Antibody variants against a YdhG-like protein

The starting design is an antibody Fv that sits across helices and loops of a YdhG-like domain-containing protein from Oceanospirillaceae. All structures and outcomes here are computed rather than measured, and real binding may differ.

Target: MSDSWKPVTYVQLINLMSHNESQLEESFRPFWNAIRLPAAELWQQHPWGNEGCGFWVLATAGRHCIYYNDLTEGFSVGQFERWGHIINYQKSKAGLQHAIDSLLQQEPLTESA

Starting design: VH: QVQLVQSGAEVKKPGASVKVSCKASGYTSTLRVIHWVRQAPGQGLEWMGYIITQFDFTNYHQNFKDRVTMTRDTSISTAYMELSRLRSDDTAVYYCARDTIRGGRVVGLDPWGQGTTVTVSS VL: DIVMSQSPSSLSASVGDRVTITCKSSQSLLDSNSGINKLAWYQQKPGKSPKLLIYWADNLESGVPDRFSGSGSGTDFTLTISSLQPEDFATYYCQQNLYLFTFGQGTKLEIK

Structure prediction before any mutation:
């Protein structure tokens, strides 16, 4: 069984980001600016990144990340222990603002769990 | 039902600091985003800033940013606001309030704490 | 800051009267992407904390009597109480939440 999907191109990602960032709640834009990465990065998330591709990660806060899920065409919140590897996959068709709101409502991660 | 319960009234001299607490109570409640708003006697409401308690991220109104510090202790579901270098015109009721979001958009402030009266006098 | 101006500053009315309170903002509160006006109304009774009444200009918060209504768009907004009740004695505040959070100066409603 082969999972042959590919992430959106960087050009496509920039266009998605431009649109979605324009729709952010202004009161929390300072938070977004604080957590966004200088440039989006492709991170691995097994099994969907097995062919050397992955999901575009846009931001990190604590041990959470915000990434674009090409399979569901939405922005999602993930968790990581190591930079570059998404641990917890979530399906999402939501826009960037909803992902940020989901992040604001996440419970703190326990380090020993 | 989430309730926000604030610490008791304070009397301070000019130049001192005050630290007001705001505890979320109720079944399974978290702080999330807490705003601080004050109201001088006979005056309107003045927004001071917010804290995103999970990430210790703060955004202060410019009028307060050099004197206010907002913190939290998530293990006891409590947010704090400290105002330093107090002046007599800092006499006010200080409220905490939780940000409400529906459908990914800010609605308003609900619920509110009961308020904490801070009196600054010589 | 987006400046919020309320009018009138105070108002006296009788039980049963229709009351309107206006709120003007220094810039449009319409979020063009969502079509939502980022305006809320609060009621504050003496000695109590504020209570959210209306959000997004015209959405009534749960548990608020339907004699309260909101209207307006852009920079001009109105809170209406269709038939004033004794328990409506309070100060009313508008608030924008398009860019940070700014309150109007308040309107004190006194019941004759």
């Amino acid at each position: 069984m082969s999972d042959s999907w590919k992430p959106v191109t960087y050009v496509q990602l920039i266009n998605l980001m431009s649109h979605n960032e324009s729709q952010l709640e202004e009161s929390f834009r300072p938070f977004w600016n604080a957590i966004r990465l200088p440039a989006a990065e492709l991170w691995q998330q097994h099994p969907w990144g097995n062919e050397g591709c992955g999901f575009w990660v846009l931001a990190t806060a604590g041990r959470h990340c915000i990434y674009y899920n090409d399979l569901t065409e939405g922005f999602s919140v993930g968790q990581f222990e190591r930079w570059g590897h998404i641990i917890n996959y979530q399906k999402s068709k939501a826009g960037l603002q909803h992902a940020i709101d989901s992040l604001l409502q996440q419970e703190p991660l326990t380090e020993s769990a | 039902q989430v309730q926000l319960v604030q610490s008791g009234a304070e009397v301070k001299k000019p130049g001192a600091s005050v630290k007001v607490s705001c505890k979320a109570s109720g079944y399974t409640s978290t702080l999330r985003v807490i705003h601080w708003v004050r109201q001088a006697p006979g005056q309107g409401l003045e927004w001071m800033g917010y804290i995103i308690t999970q990430f210790d991220f703060t955004n202060y109104h410019q009028n307060f940013k050099d004197r206010v510090t907002m913190t939290r202790d998530t293990s006891i579901s409590t947010a704090y606001m400290e105002l330093s270098r107090l002046r007599s015109d800092d006499t006010a009721v200080y409220y905490c309030a939780r940000d409400t979001i529906r459908g990914g958009r800010v609605v308003g402030l609900d619920p509110w704490g009961q308020g904490t009266t801070v009196t600054v006098s010589s | 800051d987006i400046v919020m101006s309320q009018s009138p500053s105070s108002l006296s009315a009788s039980v049963g009267d229709r009351v309107t309170i206006t709120c003007k903002s220094s810039q449009s509160l319409l979020d063009s992407n969502s079509g939502i006006n980022k305006l809320a109304w609060y009621q504050q009774k003496p000695g109590k904390s504020p209570k959210l009444l209306i959000y997004w200009a015209d959405n009534l918060e749960s548990g608020v009597p339907d004699r309260f209504s909101g209207s307006g768009s852009g920079t001009d907004f109105t809170l209406t109480i269709s038939s004033l009740q004794p328990e409506d004695f309070a100060t009313y505040y508008c608030q924008q939440n398009l860019y940070l959070f700014t309150f109007g100066q308040g309107t004190k409603l006194e019941i004759k």

Numbering is sequential along each chain. Binder residues are marked VH or VL, and unmarked residues are the target's.

VH supplies the hydrophobic center. VH V33, Y50, I52, D99 and V106 surround the target's F28, while VH I52, F55 and F57 cover its F31. VL meets the polar stretch from S22 to S27, where VL K38 forms a salt bridge with E25 and VL D31 lies close to the same acid.

In the variant with VH Q54K, VH G103L and VL L100G, predicted recognition of the target is better. VH K54 rests against Q106 as the glutamine did, and VH L103 finds no lasting partner. VL G100 gives up a backbone hydrogen bond to S27, while VH R32 gains a hydrogen bond to Q105. These contacts do not readily explain the gain. All three swaps carry forward in the incumbent, the best design so far, on which each new design is built and against which it is judged.

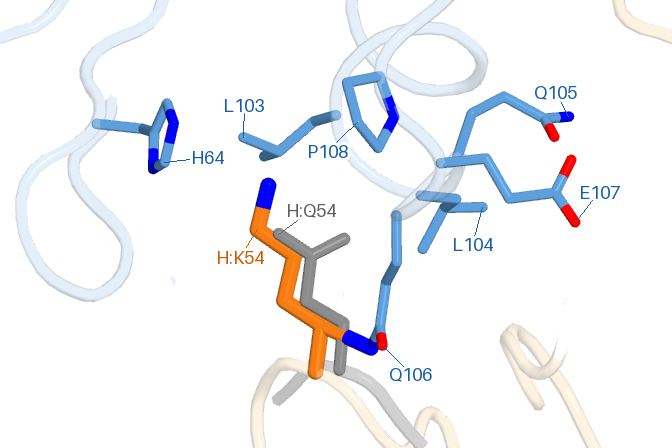
VH Q54K near target L103 to P108, with the old side chain gray, the new one orange and target residues blue. Throughout, dashed lines are the polar contacts of just the one model drawn; a bond that most other predictions lack is treated as absent in the text.

VH R32G with VH T53P is expected to leave the Fv binding about as tightly. The arginine's hydrogen bond to Q105 goes, as does the threonine's glancing contact with Q106. Both seem dispensable here, and the incumbent stays.

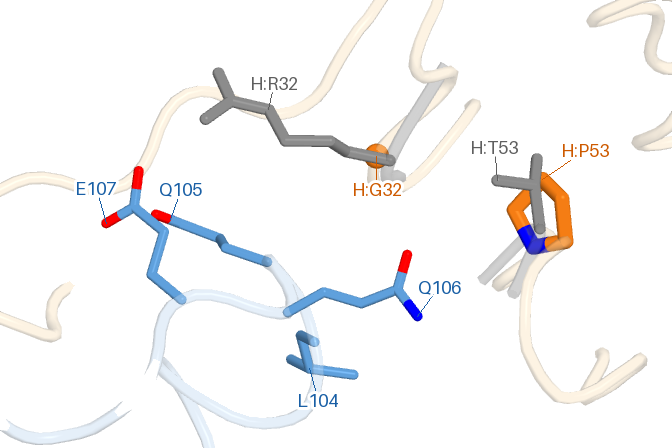
VH R32G and T53P beside target L104 to E107.

For VH T53V, VL K38N and VL G100Q, the prediction is far worse. The Fv cannot be placed reliably, so its new contacts are unknown. Neutral asparagine cannot replace the lysine's salt bridge to E25, a plausible cause, though the other swaps may contribute.

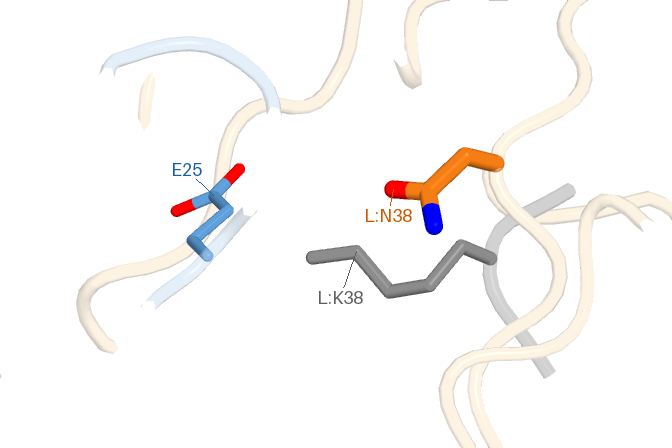
VL K38N beside target E25.

In the VH F57L and VL N33Y variant, predicted recognition is far poorer. The phenylalanine lay against P30, F31 and A34, and the asparagine hydrogen-bonded to the S22 backbone. With no trustworthy pose, either the lost ring in VH or the added bulk in VL could be responsible.

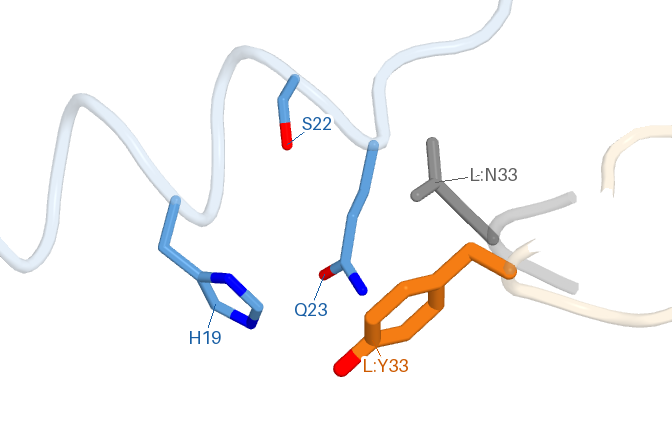
VL N33Y near target H19, S22 and Q23, with the variant laid onto the earlier design's pose.

VH R32S, I52V and G104E are expected to leave the Fv binding far less tightly. The old residues met Q105, the F31 and L104 pair, and Q97, respectively, and the new arrangement is uncertain. Glutamate might be repelled by nearby D101, and valine might underfill the hydrophobic patch.

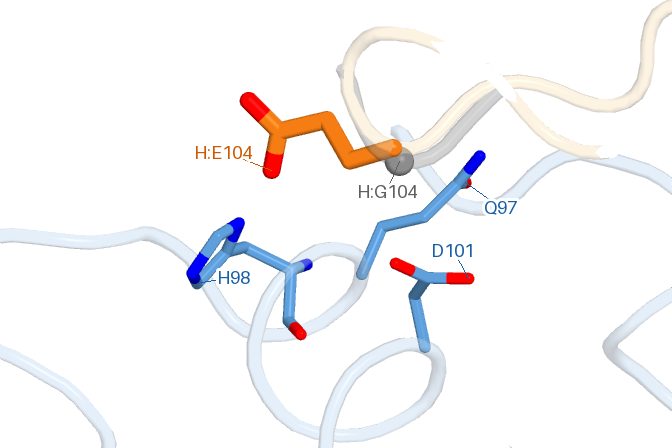
VH G104E near target Q97, H98 and D101.

For VH Y50N, VH G104K and VL Y99N, the computed call is far worse. VH N50 loses both the tyrosine's contact with F28 and its hydrogen bond to the S27 backbone. VH K104 lies against H98 where glycine bonded to Q97, and VL N99 only grazes E26. The links from VH R32 to Q105 and VH V106 to E25 also go. Removing two rings probably leaves the loop around S27 poorly held.

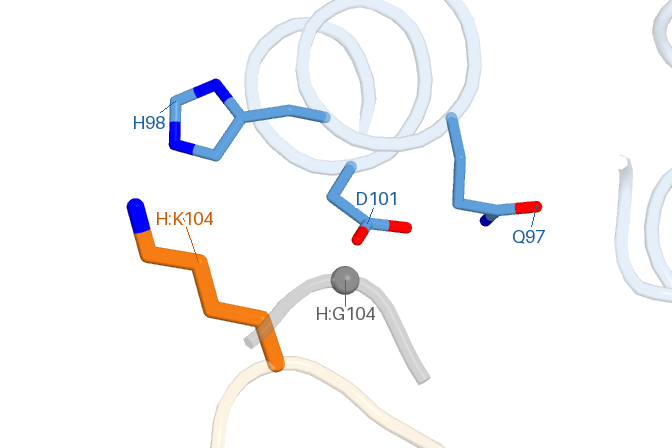
VH G104K near target Q97, H98 and D101.

In the VH R32L and Y50L variant, predicted recognition is far poorer. VH L32 lets go of Q105, and VH L50 hardly reaches F28 and has no hydroxyl for S27. A new hydrogen bond from VL N33 to the Q23 backbone does not compensate. Since an earlier design tolerated losing the arginine, the tyrosine is the likelier cause.

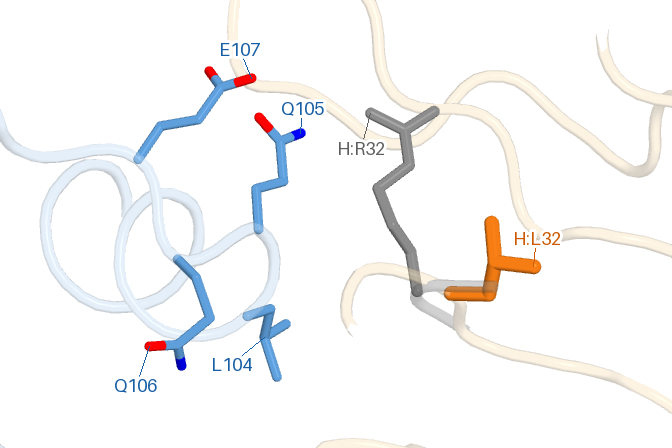
VH R32L beside target L104 to E107.

VH G104A with VH V106I is expected to leave the Fv binding more tightly. Where glycine offered only a backbone hydrogen bond to Q97, alanine nestles against Q97, H98 and D101. Isoleucine keeps the valine's contacts with E25 and F28. Each swap adds one carbon, probably improving the fit without adding charge, and the pair makes the new incumbent.

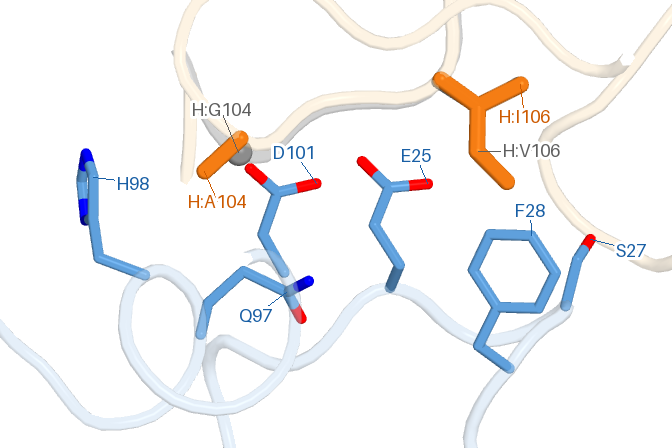
VH G104A and V106I among target E25, F28, Q97, H98 and D101.

For VH Y50L with VL L98H, the prediction is worse. The leucine again loses the S27 hydrogen bond and most of the contact with F28. VL H98 still holds S27 through its backbone, and VH K54 gains a bond to the L103 backbone, so suspicion returns to the missing tyrosine.

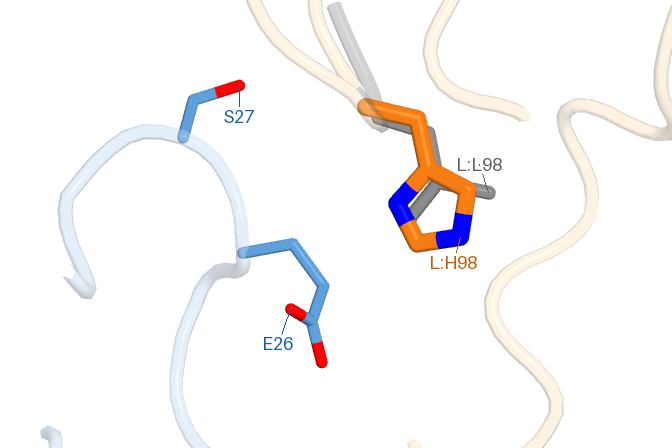
VL L98H beside target E26 and S27.

In the variant with VH R32I, VH I101V and VL G100V, predicted recognition is poorer. In the incumbent, VH R32 touches Q105 and forms a salt bridge with E107, and isoleucine does neither. The shorter VH V101 only skims D101, and VL V100 lacks the backbone bond that glycine now makes to S27. VH R105 and I106 also lose their holds on target Q23 and E25, respectively. These scattered losses seem to outweigh new contacts at L103 and L104.

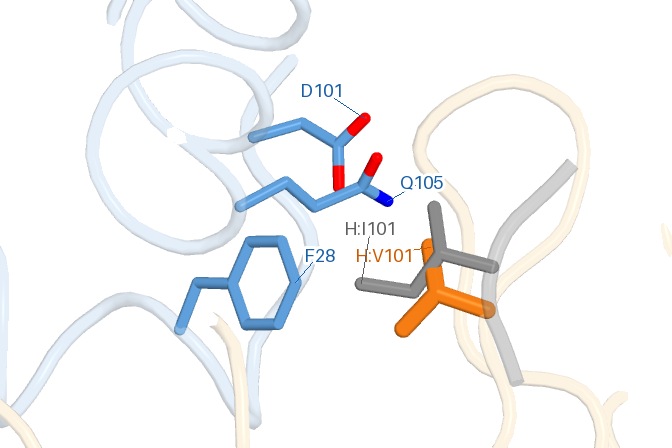
VH I101V near target F28, D101 and Q105.

VH R32Q, F55V and D99I are expected to leave the Fv binding less tightly. Glutamine bonds to the Q105 backbone but forfeits the E107 salt bridge. Valine keeps F31 and A61 yet falls short of L103, while isoleucine sits closer to F28 than aspartate did. Elsewhere VH V33 and K54 gain contacts as VH A104 and R105 lose some. The smaller side chain at VH 55 may matter, but it is not tested alone.

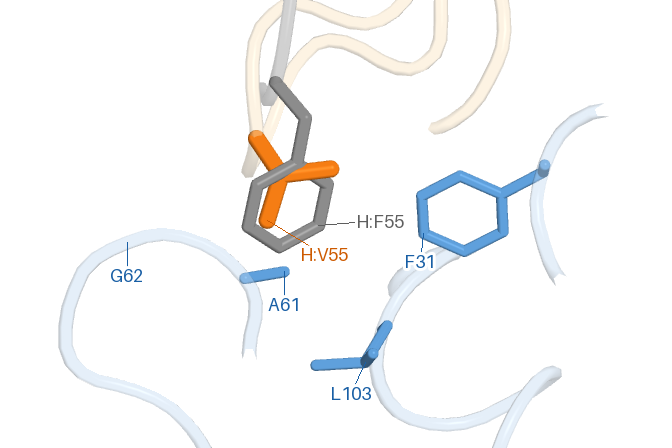
VH F55V near target F31, A61, G62 and L103.

For VH L31R with VL N33A, the computed call is better. The leucine had no stable contact, whereas arginine lies along F28 and L104, forms a salt bridge with D101 and bonds to Q105 through its backbone. A long side chain with a positive tip suits a hydrophobic patch bordered by an acid. Next door, VH R32 gains a main-chain hydrogen bond with L104 and a contact with Q106. VL A33 keeps Q23 but loses the S22 bond, so the arginine looks the likelier contributor, though neither swap is isolated. Both enter the incumbent.

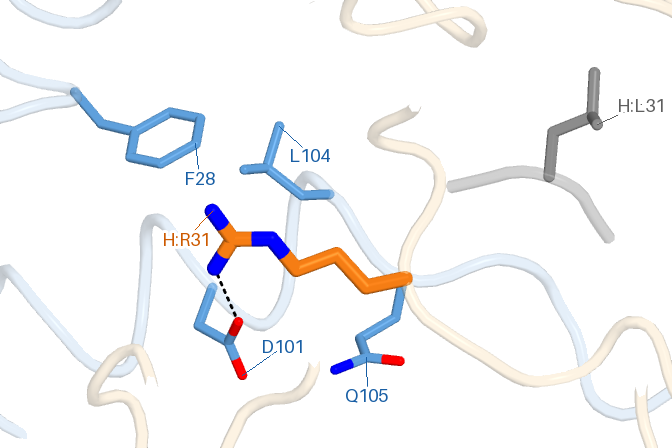
VH L31R among target F28, D101, L104 and Q105, with the old binder laid onto the new pose.

In the VH F57L and VL L98I variant, predicted recognition is far poorer. VH L57 keeps F31 but loses P30 and A34, and VL I98 trades the S27 hydrogen bond for contact with E26. The Fv shifts, bringing VL D31 against E25 and taking VH R31 off F28. Both designs carrying VH F57L fare badly, which suggests that this helix needs the broad ring.

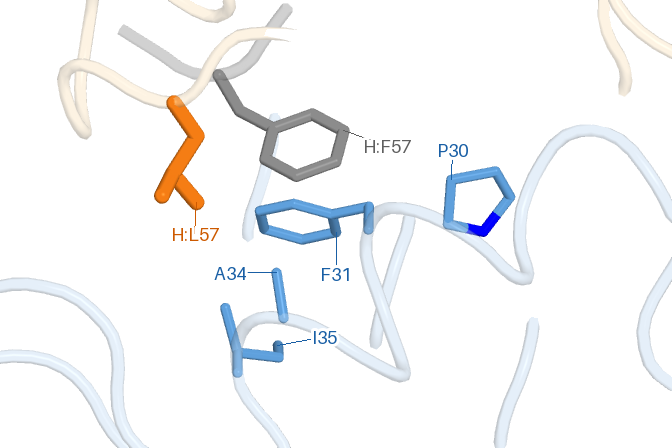
VH F57L beside target P30, F31, A34 and I35.

VH I106R with VL K38R is expected to leave the Fv binding far less tightly. VL R38 preserves the E25 salt bridge, and VH R106 pairs with both E25 and D101 while still touching F28. But the pose moves, and VH R31 loses F28, D101 and L104. The new VH arginine may be competing for an acid that already has a partner.

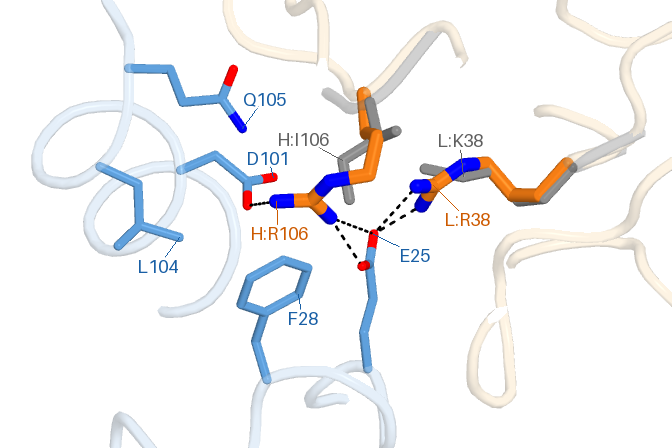
VH I106R and VL K38R near target E25, F28 and D101, with the old binder laid onto the new pose.

For VH Y27T with VH R32K, the prediction is little different. Neither residue at VH 27 engages the target steadily, and lysine reproduces the arginine's Q106 contact and its L104 bond, which needs only main-chain atoms. VH R31 slips off F28 at no evident cost, and the incumbent stays.

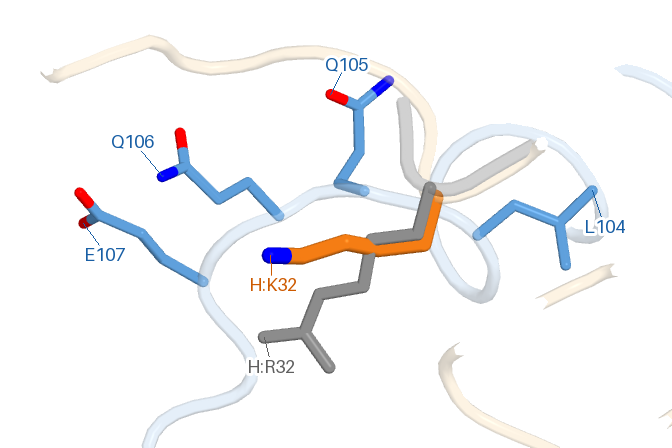
VH R32K beside target L104 to E107.

In the VL Y99F and F101L variant, predicted recognition is poorer. VL F99 still lies against E26, but VL L101 scarcely reaches S27, and VH R32 loses its main-chain bond to L104. The lost ring at VL 101 is the more visible change, although the missing hydroxyl could also count.

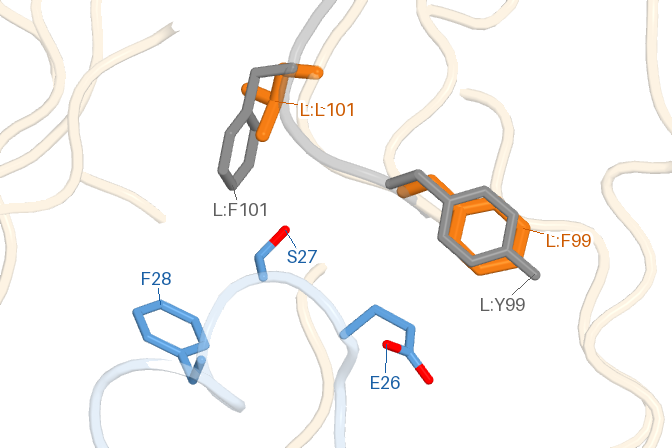
VL Y99F and F101L beside target E26, S27 and F28.

The best design overall carries VH L31R, Q54K, G103L, G104A and V106I with VL N33A and L100G. It is predicted to bind far better than the start, and its interface is modelled with confidence.

Final design: VH: QVQLVQSGAEVKKPGASVKVSCKASGYTSTRRVIHWVRQAPGQGLEWMGYIITKFDFTNYHQNFKDRVTMTRDTSISTAYMELSRLRSDDTAVYYCARDTIRLARIVGLDPWGQGTTVTVSS VL: DIVMSQSPSSLSASVGDRVTITCKSSQSLLDSASGINKLAWYQQKPGKSPKLLIYWADNLESGVPDRFSGSGSGTDFTLTISSLQPEDFATYYCQQNLYGFTFGQGTKLEIK

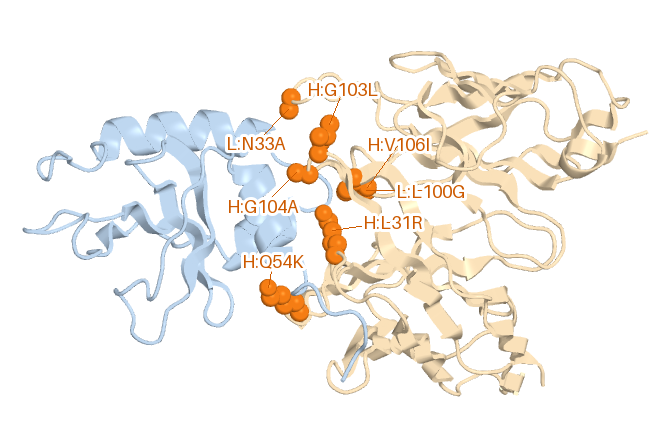
The whole final complex, with the target pale blue, the binder pale orange and side chains that differ from the start as orange spheres.

The predictions favor a binder that covers the target's F28 and F31 with large hydrophobic side chains: tyrosine at VH 50, which also bonds to the S27 backbone, isoleucine at VH 52 and 106, and phenylalanine at VH 55 and 57. Around this center they favor well-placed positive charges, with VH R31 at D101, and VL K38 and VH R105 at E25. A small alanine at VH 104 fits the helix bearing Q97 and H98, while VL 98 to 101 hold E26 and S27 through backbone bonds and aromatic rings. VH 27 and 32 appear more forgiving.

Because the swaps come in groups, these preferences are inferences. The changes to avoid appear to be trimming the interface rings, removing the charge at VL 38, putting a long charged side chain at VH 104, and adding salt bridges that displace existing ones.